Student: The target is a gamma-glutamylcyclotransferase AIG2-like domain-containing protein from Flavobacteriia.

Target sequence: MEHLFVYGTLIPGQENDFVLKNIPGNWQKATTKGFFDAKGWHKTQGFPAVILDKNGETIHGYLFSSNEISKHWKKIDDFETIIYQRVLTTVFLENKTEILAYIYELNSSLAHGIQLQK

Starting nanobody, numbered sequentially along the chain: EVQLVESGGGLVQPGGSLTLSCAASGFSIRYLNVAWYRQAPGKKRELVAGITYRGSTKYMDSVKGRFTISRDNAKNSVYLQMNSLRAEDTAVYYCATAPPQSSSWGSGEGSAVLWGQGTLVTVSS

Co-folded model of the target and the binder:
Amino acid sequence: MEHLFVYGTLIPGQENDFVLKNIPGNWQKATTKGFFDAKGWHKTQGFPAVILDKNGETIHGYLFSSNEISKHWKKIDDFETIIYQRVLTTVFLENKTEILAYIYELNSSLAHGIQLQK
Amino acid sequence: EVQLVESGGGLVQPGGSLTLSCAASGFSIRYLNVAWYRQAPGKKRELVAGITYRGSTKYMDSVKGRFTISRDNAKNSVYLQMNSLRAEDTAVYYCATAPPQSSSWGSGEGSAVLWGQGTLVTVSS
Repeated sequence: MEHLFVYGTLIPGQENDFVLKNIPGNWQKATTKGFFDAKGWHKTQGFPAVILDKNGETIHGYLFSSNEISKHWKKIDDFETIIYQRVLTTVFLENKTEILAYIYELNSSLAHGIQLQK
Repeated sequence: EVQLVESGGGLVQPGGSLTLSCAASGFSIRYLNVAWYRQAPGKKRELVAGITYRGSTKYMDSVKGRFTISRDNAKNSVYLQMNSLRAEDTAVYYCATAPPQSSSWGSGEGSAVLWGQGTLVTVSS
């Protein structure tokens, strides 16, 4: 059983839900801690991007839990591209349970090295 | 090594044509949205044209009907065909990528995360 925290367009009914749609699993509401690295552009027009920080804001999303998702990590990683990196973090369920889940966080190598157009 | 390399810029007379190319190396553009931006001296960088990973296109009003963006995922490249060039099209042209979750092209540089070094286009008689 592996878990993926989803906070963007992979959520069922959102623009890119086809990525997870045919993987058997369960969805439930969840949160994590961090910041949207969209400093104005994510909230209205851009793409969902999170930098994890345990002292950050509450990030609302969904936990996808699956016994089959491990067979699909390459496909999901390919879709997310080099812009994101898949890492583990603590996710909080509505019943206050803490669970370790994967998340696609903004790739810090891009934030430090590649986006420098000054 | 991850990079975007623009090419095809140069000096052209008004009414002329150029084709710009943007080649990616070290990563695939298959699921990336790609756009061309330009920056004239003393001006802010502005979106010229964008193409989503699904193939949908968007153009700034001043270039509609004159410029065509296209992609070739097999060659890992994006192109900007520029026709009927005008002096006001003179600028450094940059290609840039955005994640597939970017559903709209904002003004300026907001959605783009990886940029090329640029190619100069000069339209002068």

Tutor: Every structure and effect described here comes from prediction rather than measurement.

Student: What happens with the nanobody replacements R54K in CDR2 and Q101L in CDR3?

Tutor: Predicted affinity is far lower, so the starting sequence remains the working design. R54 hydrogen-bonds to target N16, while Q101 bonds to target E80 and sits against T9, P48 and Y84. This candidate cannot be placed reliably, and either replacement could be responsible.

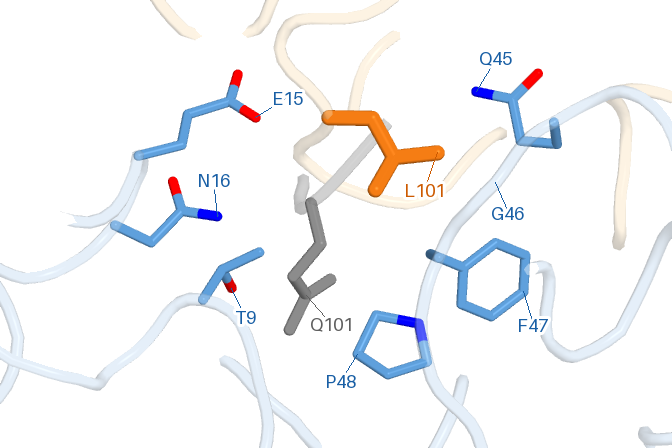
Q101L is shown near target T9, F47 and P48, with the old side chain gray, the new one orange and target residues blue. Only one of the repeated predictions is pictured each time, with dashes for its possible hydrogen bonds; some don't hold up in repeat predictions, and the text doesn't count them.

Student: What about P99T with G106S, both in CDR3?

Tutor: The pair is predicted to impair binding. P99 rests against target F47 and I83, whereas G106 has no lasting contact. The new binding position is uncertain, but losing proline's rigid, nonpolar ring is a plausible cost.

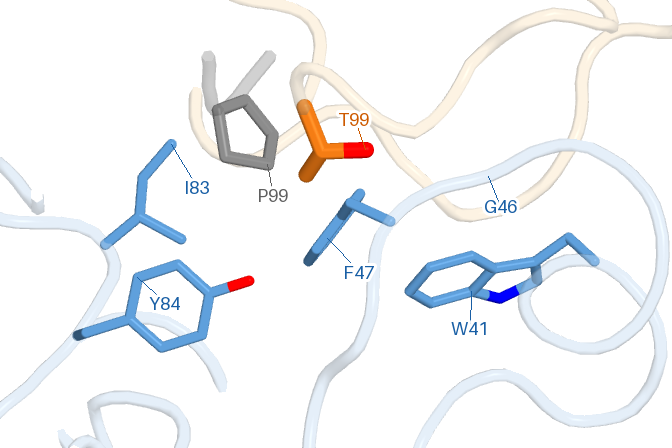
P99T is overlaid on the earlier pose beside target F47, I83 and Y84.

Student: And G106L with L114M in the same loop?

Tutor: Predicted affinity is about unchanged, and neither is kept. Position 106 finds no steady partner with either residue. Methionine at 114 reaches target I82 and L110, where leucine has no consistent contact, but the pair shows no net benefit.

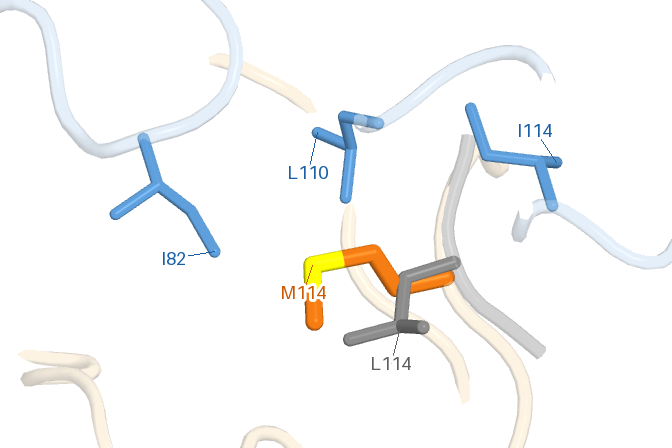
L114M is shown with target I82, L110 and I114.

Student: How does G108D in CDR3 fare?

Tutor: It is strongly disfavored by the calculation. G108 has no stable target contact and the candidate has no dependable bound structure, so contacts do not explain this. The loop may need glycine's flexibility or tolerate a negative charge poorly there.

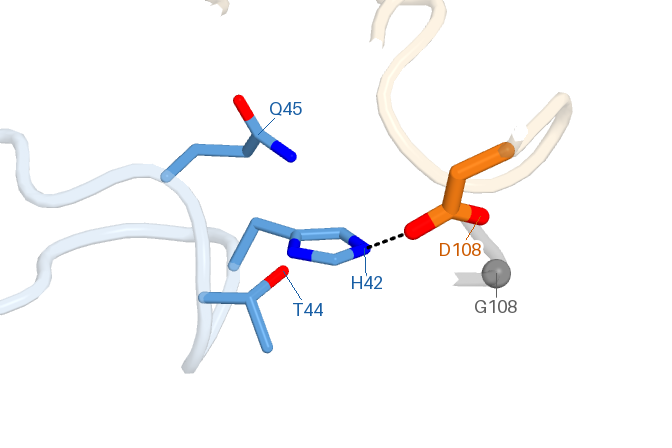
G108D appears with target H42, T44 and Q45.

Student: What does S104W do in CDR3?

Tutor: It leaves predicted binding about the same and is not carried forward. Serine only grazes target Q45, and the much larger tryptophan finds no regular partner. Elsewhere, nanobody R45 comes close to the similarly charged target K118.

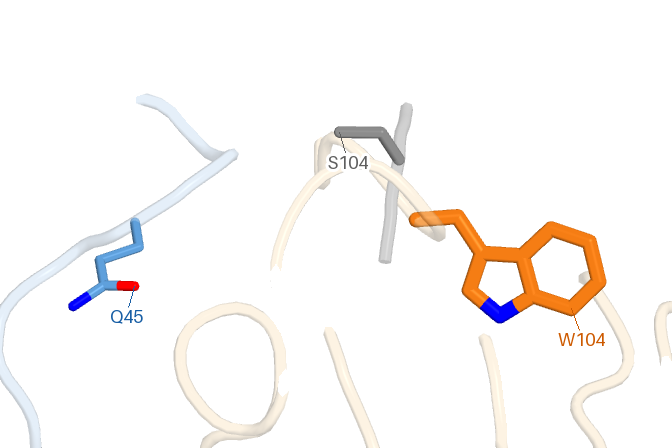
S104W is shown with target Q45.

Student: What about P100L, also in CDR3?

Tutor: It is predicted to impair binding severely. P100 lies against target F79, and with leucine the complex is poorly defined. Leucine is also nonpolar, so proline's shape or its constraint on the backbone probably matters.

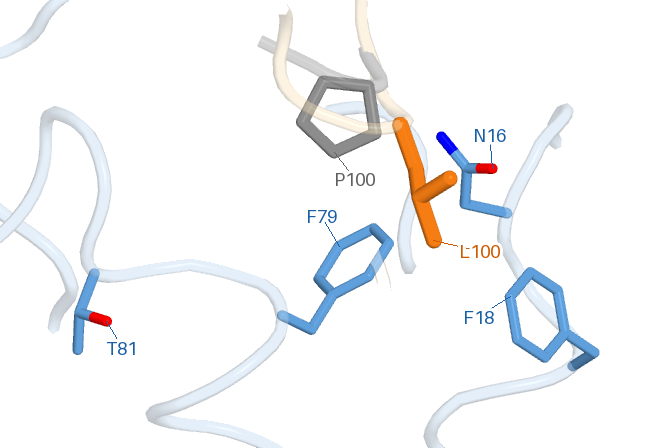
P100L is drawn with target N16, F18, F79 and T81.

Student: And S102F, further along that loop?

Tutor: Predicted affinity is lower. S102 just brushes target G46 and F47. There may be too little room for an aromatic ring, though the candidate's placement is too uncertain to show that.

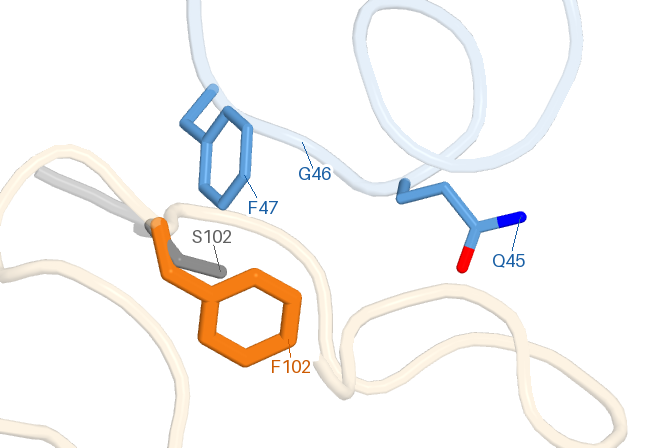
S102F appears beside target Q45, G46 and F47.

Student: What does Q101L do alone?

Tutor: The calculation strongly disfavors it, even without R54K. No reliable bound arrangement emerges. Leucine's side chain cannot reproduce glutamine's hydrogen bond to target E80, suggesting that nonpolar contact alone does not satisfy this site.

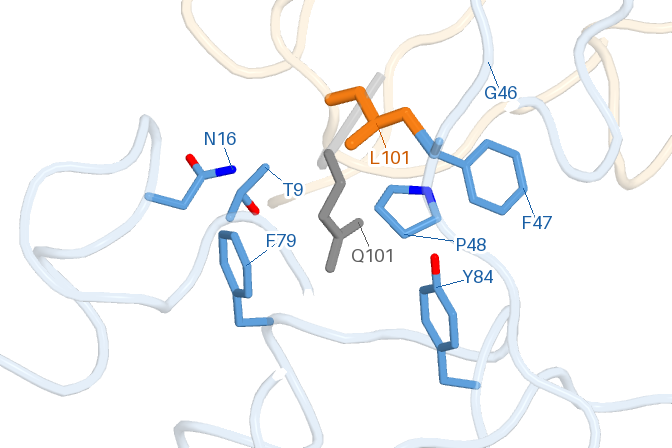
Q101L is shown among target T9, P48, F79 and Y84.

Student: And Q101H?

Tutor: Predicted affinity is far higher, and this candidate becomes the working design. Histidine preserves the hydrogen bond to target E80 and the contacts with T9, P48 and Y84. It adds a hydrogen bond to target T9 and contact with L10, while nanobody P99 now meets target Y84. Its ring can both donate and accept hydrogen bonds while offering a flat surface, which likely suits this partly polar site.

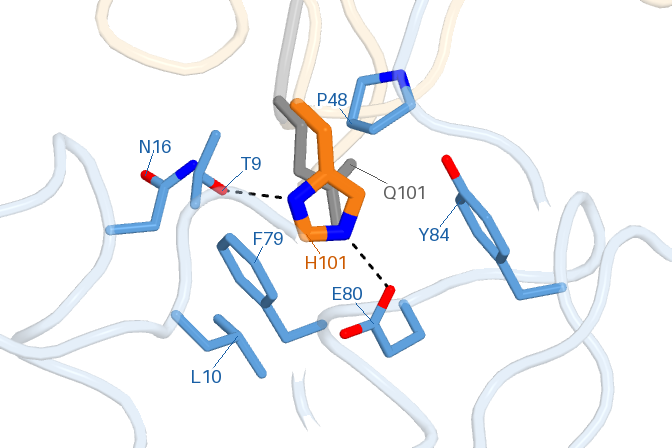
Q101H is shown among target T9, L10, P48, E80 and Y84.

Student: On that background, what about Y31F in CDR1 with A112V in CDR3?

Tutor: Together they are predicted to impair binding greatly. Y31 lies along target D78 and F79, while A112 has no persistent contact. The new contacts are uncertain, and the loss of tyrosine's hydroxyl cannot be separated from valine's added bulk.

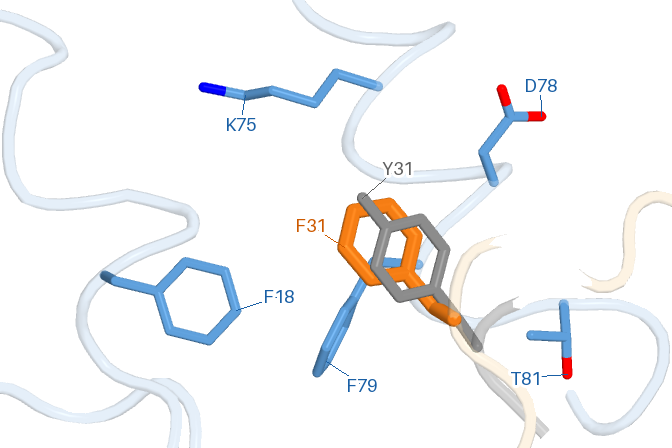
Y31F appears with target D78, F79 and T81.

Student: How does S102F fare with H101 present?

Tutor: It is again disfavored by the calculation. Where serine skims target E15, G46 and F47, phenylalanine presses against F47 and P48. However, the nanobody shifts, and its H101 loses packing against target T9 and P48. The ring seems to gain contact at its neighbor's expense.

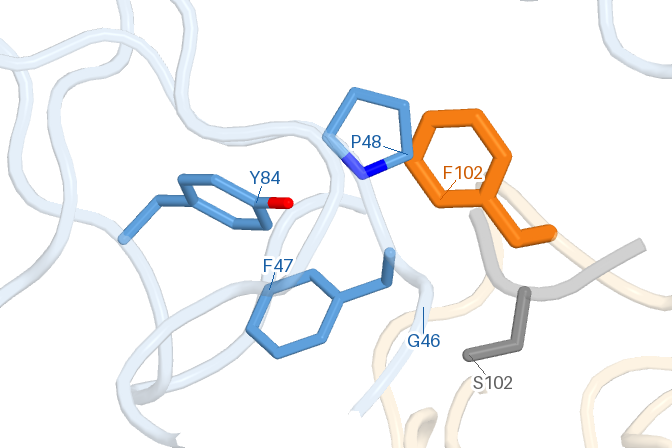
S102F is drawn with target G46, F47, P48 and Y84.

Student: What about S102A with S103R in CDR3?

Tutor: The pair is predicted to improve binding, and both join H101 in the working design. Alanine fits against target F47. At 103, serine hardly reaches target E15, whereas arginine lies against it, forms a salt bridge with it and hydrogen-bonds to Q14. Nanobody L114 also gains contact with target I82. Both the compact fit and the charge pairing may help, but neither replacement is tested alone.

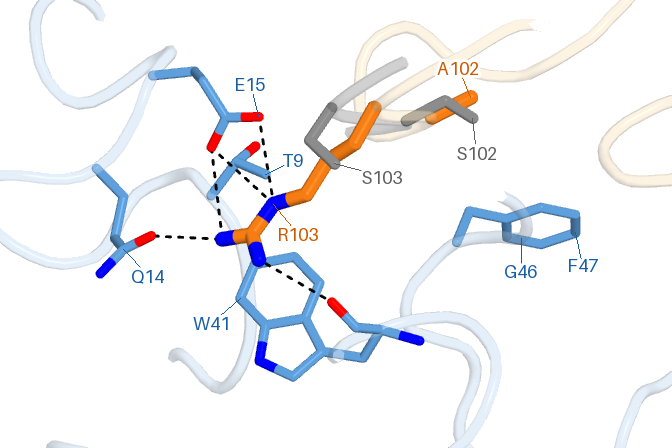
S103R and S102A are shown with target Q14, E15 and F47.

Student: What happens with L32Q in CDR1?

Tutor: Predicted affinity is much lower. Leucine contacts target T81 and I83; glutamine keeps T81 and even hydrogen-bonds to it, but loses I83. Nanobody Y53 gains target F18, while nanobody P99 and L114 lose target Y84 and I82, respectively. The new hydrogen bond apparently cannot repay the lost hydrophobic packing.

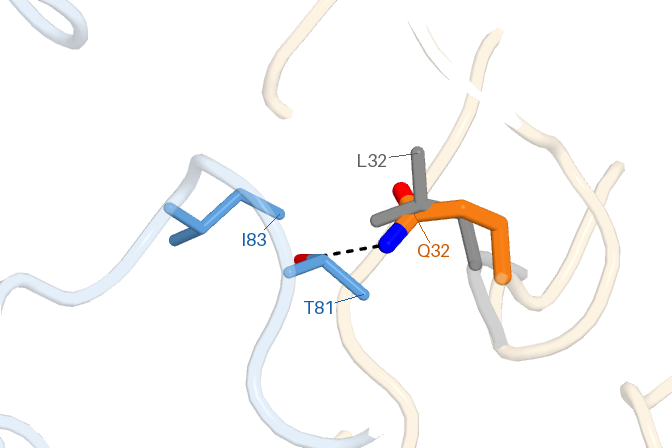
L32Q appears beside target T81 and I83.

Student: And R54F in CDR2?

Tutor: The calculation disfavors it. In the working design, R54 only lightly meets target E15, N16 and F18, and phenylalanine keeps no steady contact. Arginine's long, polar side chain may suit this edge better.

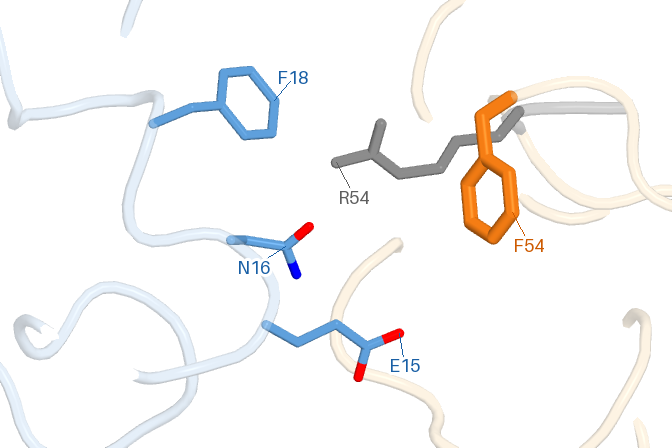
R54F is shown with target E15, N16 and F18.

Student: How about S104H with V113L in CDR3?

Tutor: This candidate is predicted to impair binding. Position 104 trades a hydrogen bond to the backbone of target T44 for contact with G46. Leucine at 113 retains valine's contacts with target F47 and I83 and adds W41 and L110. Nanobody R103 gains a backbone hydrogen bond with target G46, but nanobody L114 loses target I82. The larger side chains may rearrange the loop, though neither can be singled out.

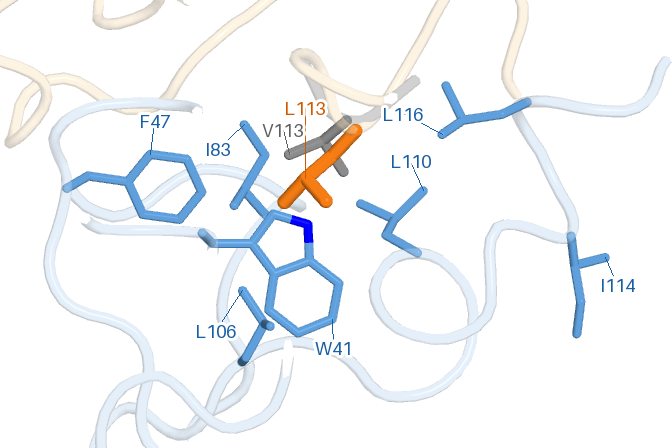
V113L is drawn among target W41, F47, I83 and L110.

Student: What do A98S and S104K do in that loop?

Tutor: They are favored by the calculation, and both enter the working design. A98 only grazes target I83, and serine remains a light contact, now also near Q45 and F47. Lysine at 104 gives up serine's hydrogen bond to target T44 but lies along T44 and Q45, with a backbone-to-backbone hydrogen bond to Q45. It forms no salt bridge, so its length may matter more than its charge, although the gain belongs to the pair.

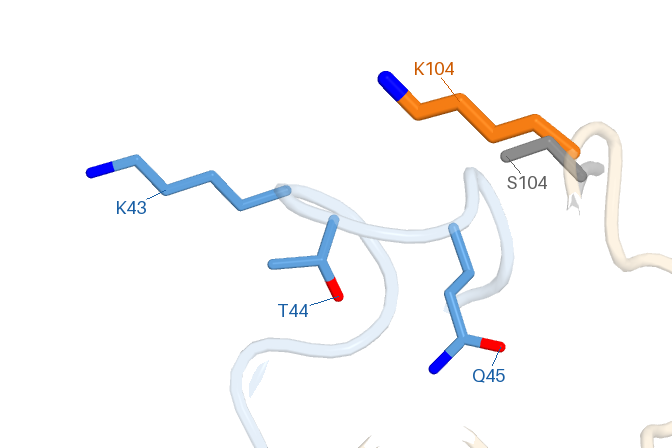
S104K appears beside target K43, T44 and Q45.

Student: What about R54K alone?

Tutor: Predicted affinity is lower, so arginine stays. Of arginine's faint contacts with target E15, N16 and F18, lysine retains only E15. Nanobody K104 also loses its backbone bond to target Q45, and nanobody L114 loses contact with target I114. Positive charge alone seems insufficient; arginine's reach or flat polar tip may matter.

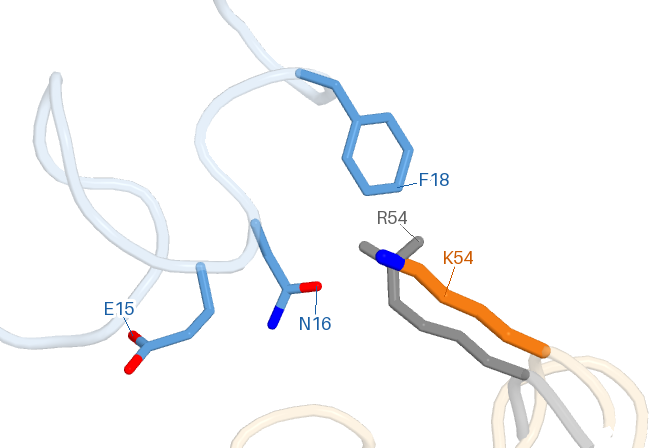
R54K is shown with target E15, N16 and F18.

Student: Which design is best overall?

Tutor: The one carrying A98S, Q101H, S102A, S103R and K104 from S104K. Its predicted affinity is far higher than at the start, and its interface is modelled with confidence.

Final sequence: EVQLVESGGGLVQPGGSLTLSCAASGFSIRYLNVAWYRQAPGKKRELVAGITYRGSTKYMDSVKGRFTISRDNAKNSVYLQMNSLRAEDTAVYYCATSPPHARKWGSGEGSAVLWGQGTLVTVSS

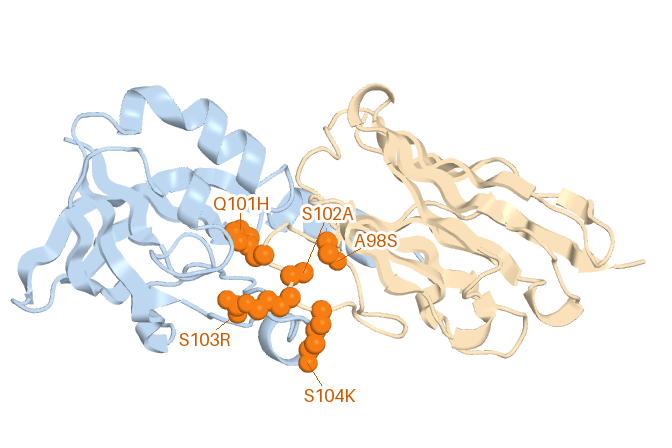
The final complex shows the target in pale blue, the nanobody in pale orange and the side chains that differ from the start as orange spheres.

Student: What does this target want from a binder?

Tutor: The predictions favor an interface centered on CDR3, with histidine at 101 hydrogen-bonding to target T9 and E80. Beside it, they favor a small residue at 102 against target F47, arginine at 103 facing target Q14 and E15, and lysine at 104 along target T44 and Q45, though those gains come from paired replacements.

They also favor a close hydrophobic fit: prolines at 99 and 100 against target F47, I83, Y84 and F79, and leucine at 32 against target T81 and I83. Nanobody V2, F27 and L114 cover target I82, nanobody V113 meets target W41, F47 and I83, and nanobody Y31 and Y53 contact target F79.

The calculations favor keeping nanobody R54 and G108 despite their sparse contacts, and avoiding leucine at 100 or 101, phenylalanine at 102 and glutamine at 32. Extra contacts that come at the cost of existing packing tend to lower predicted affinity.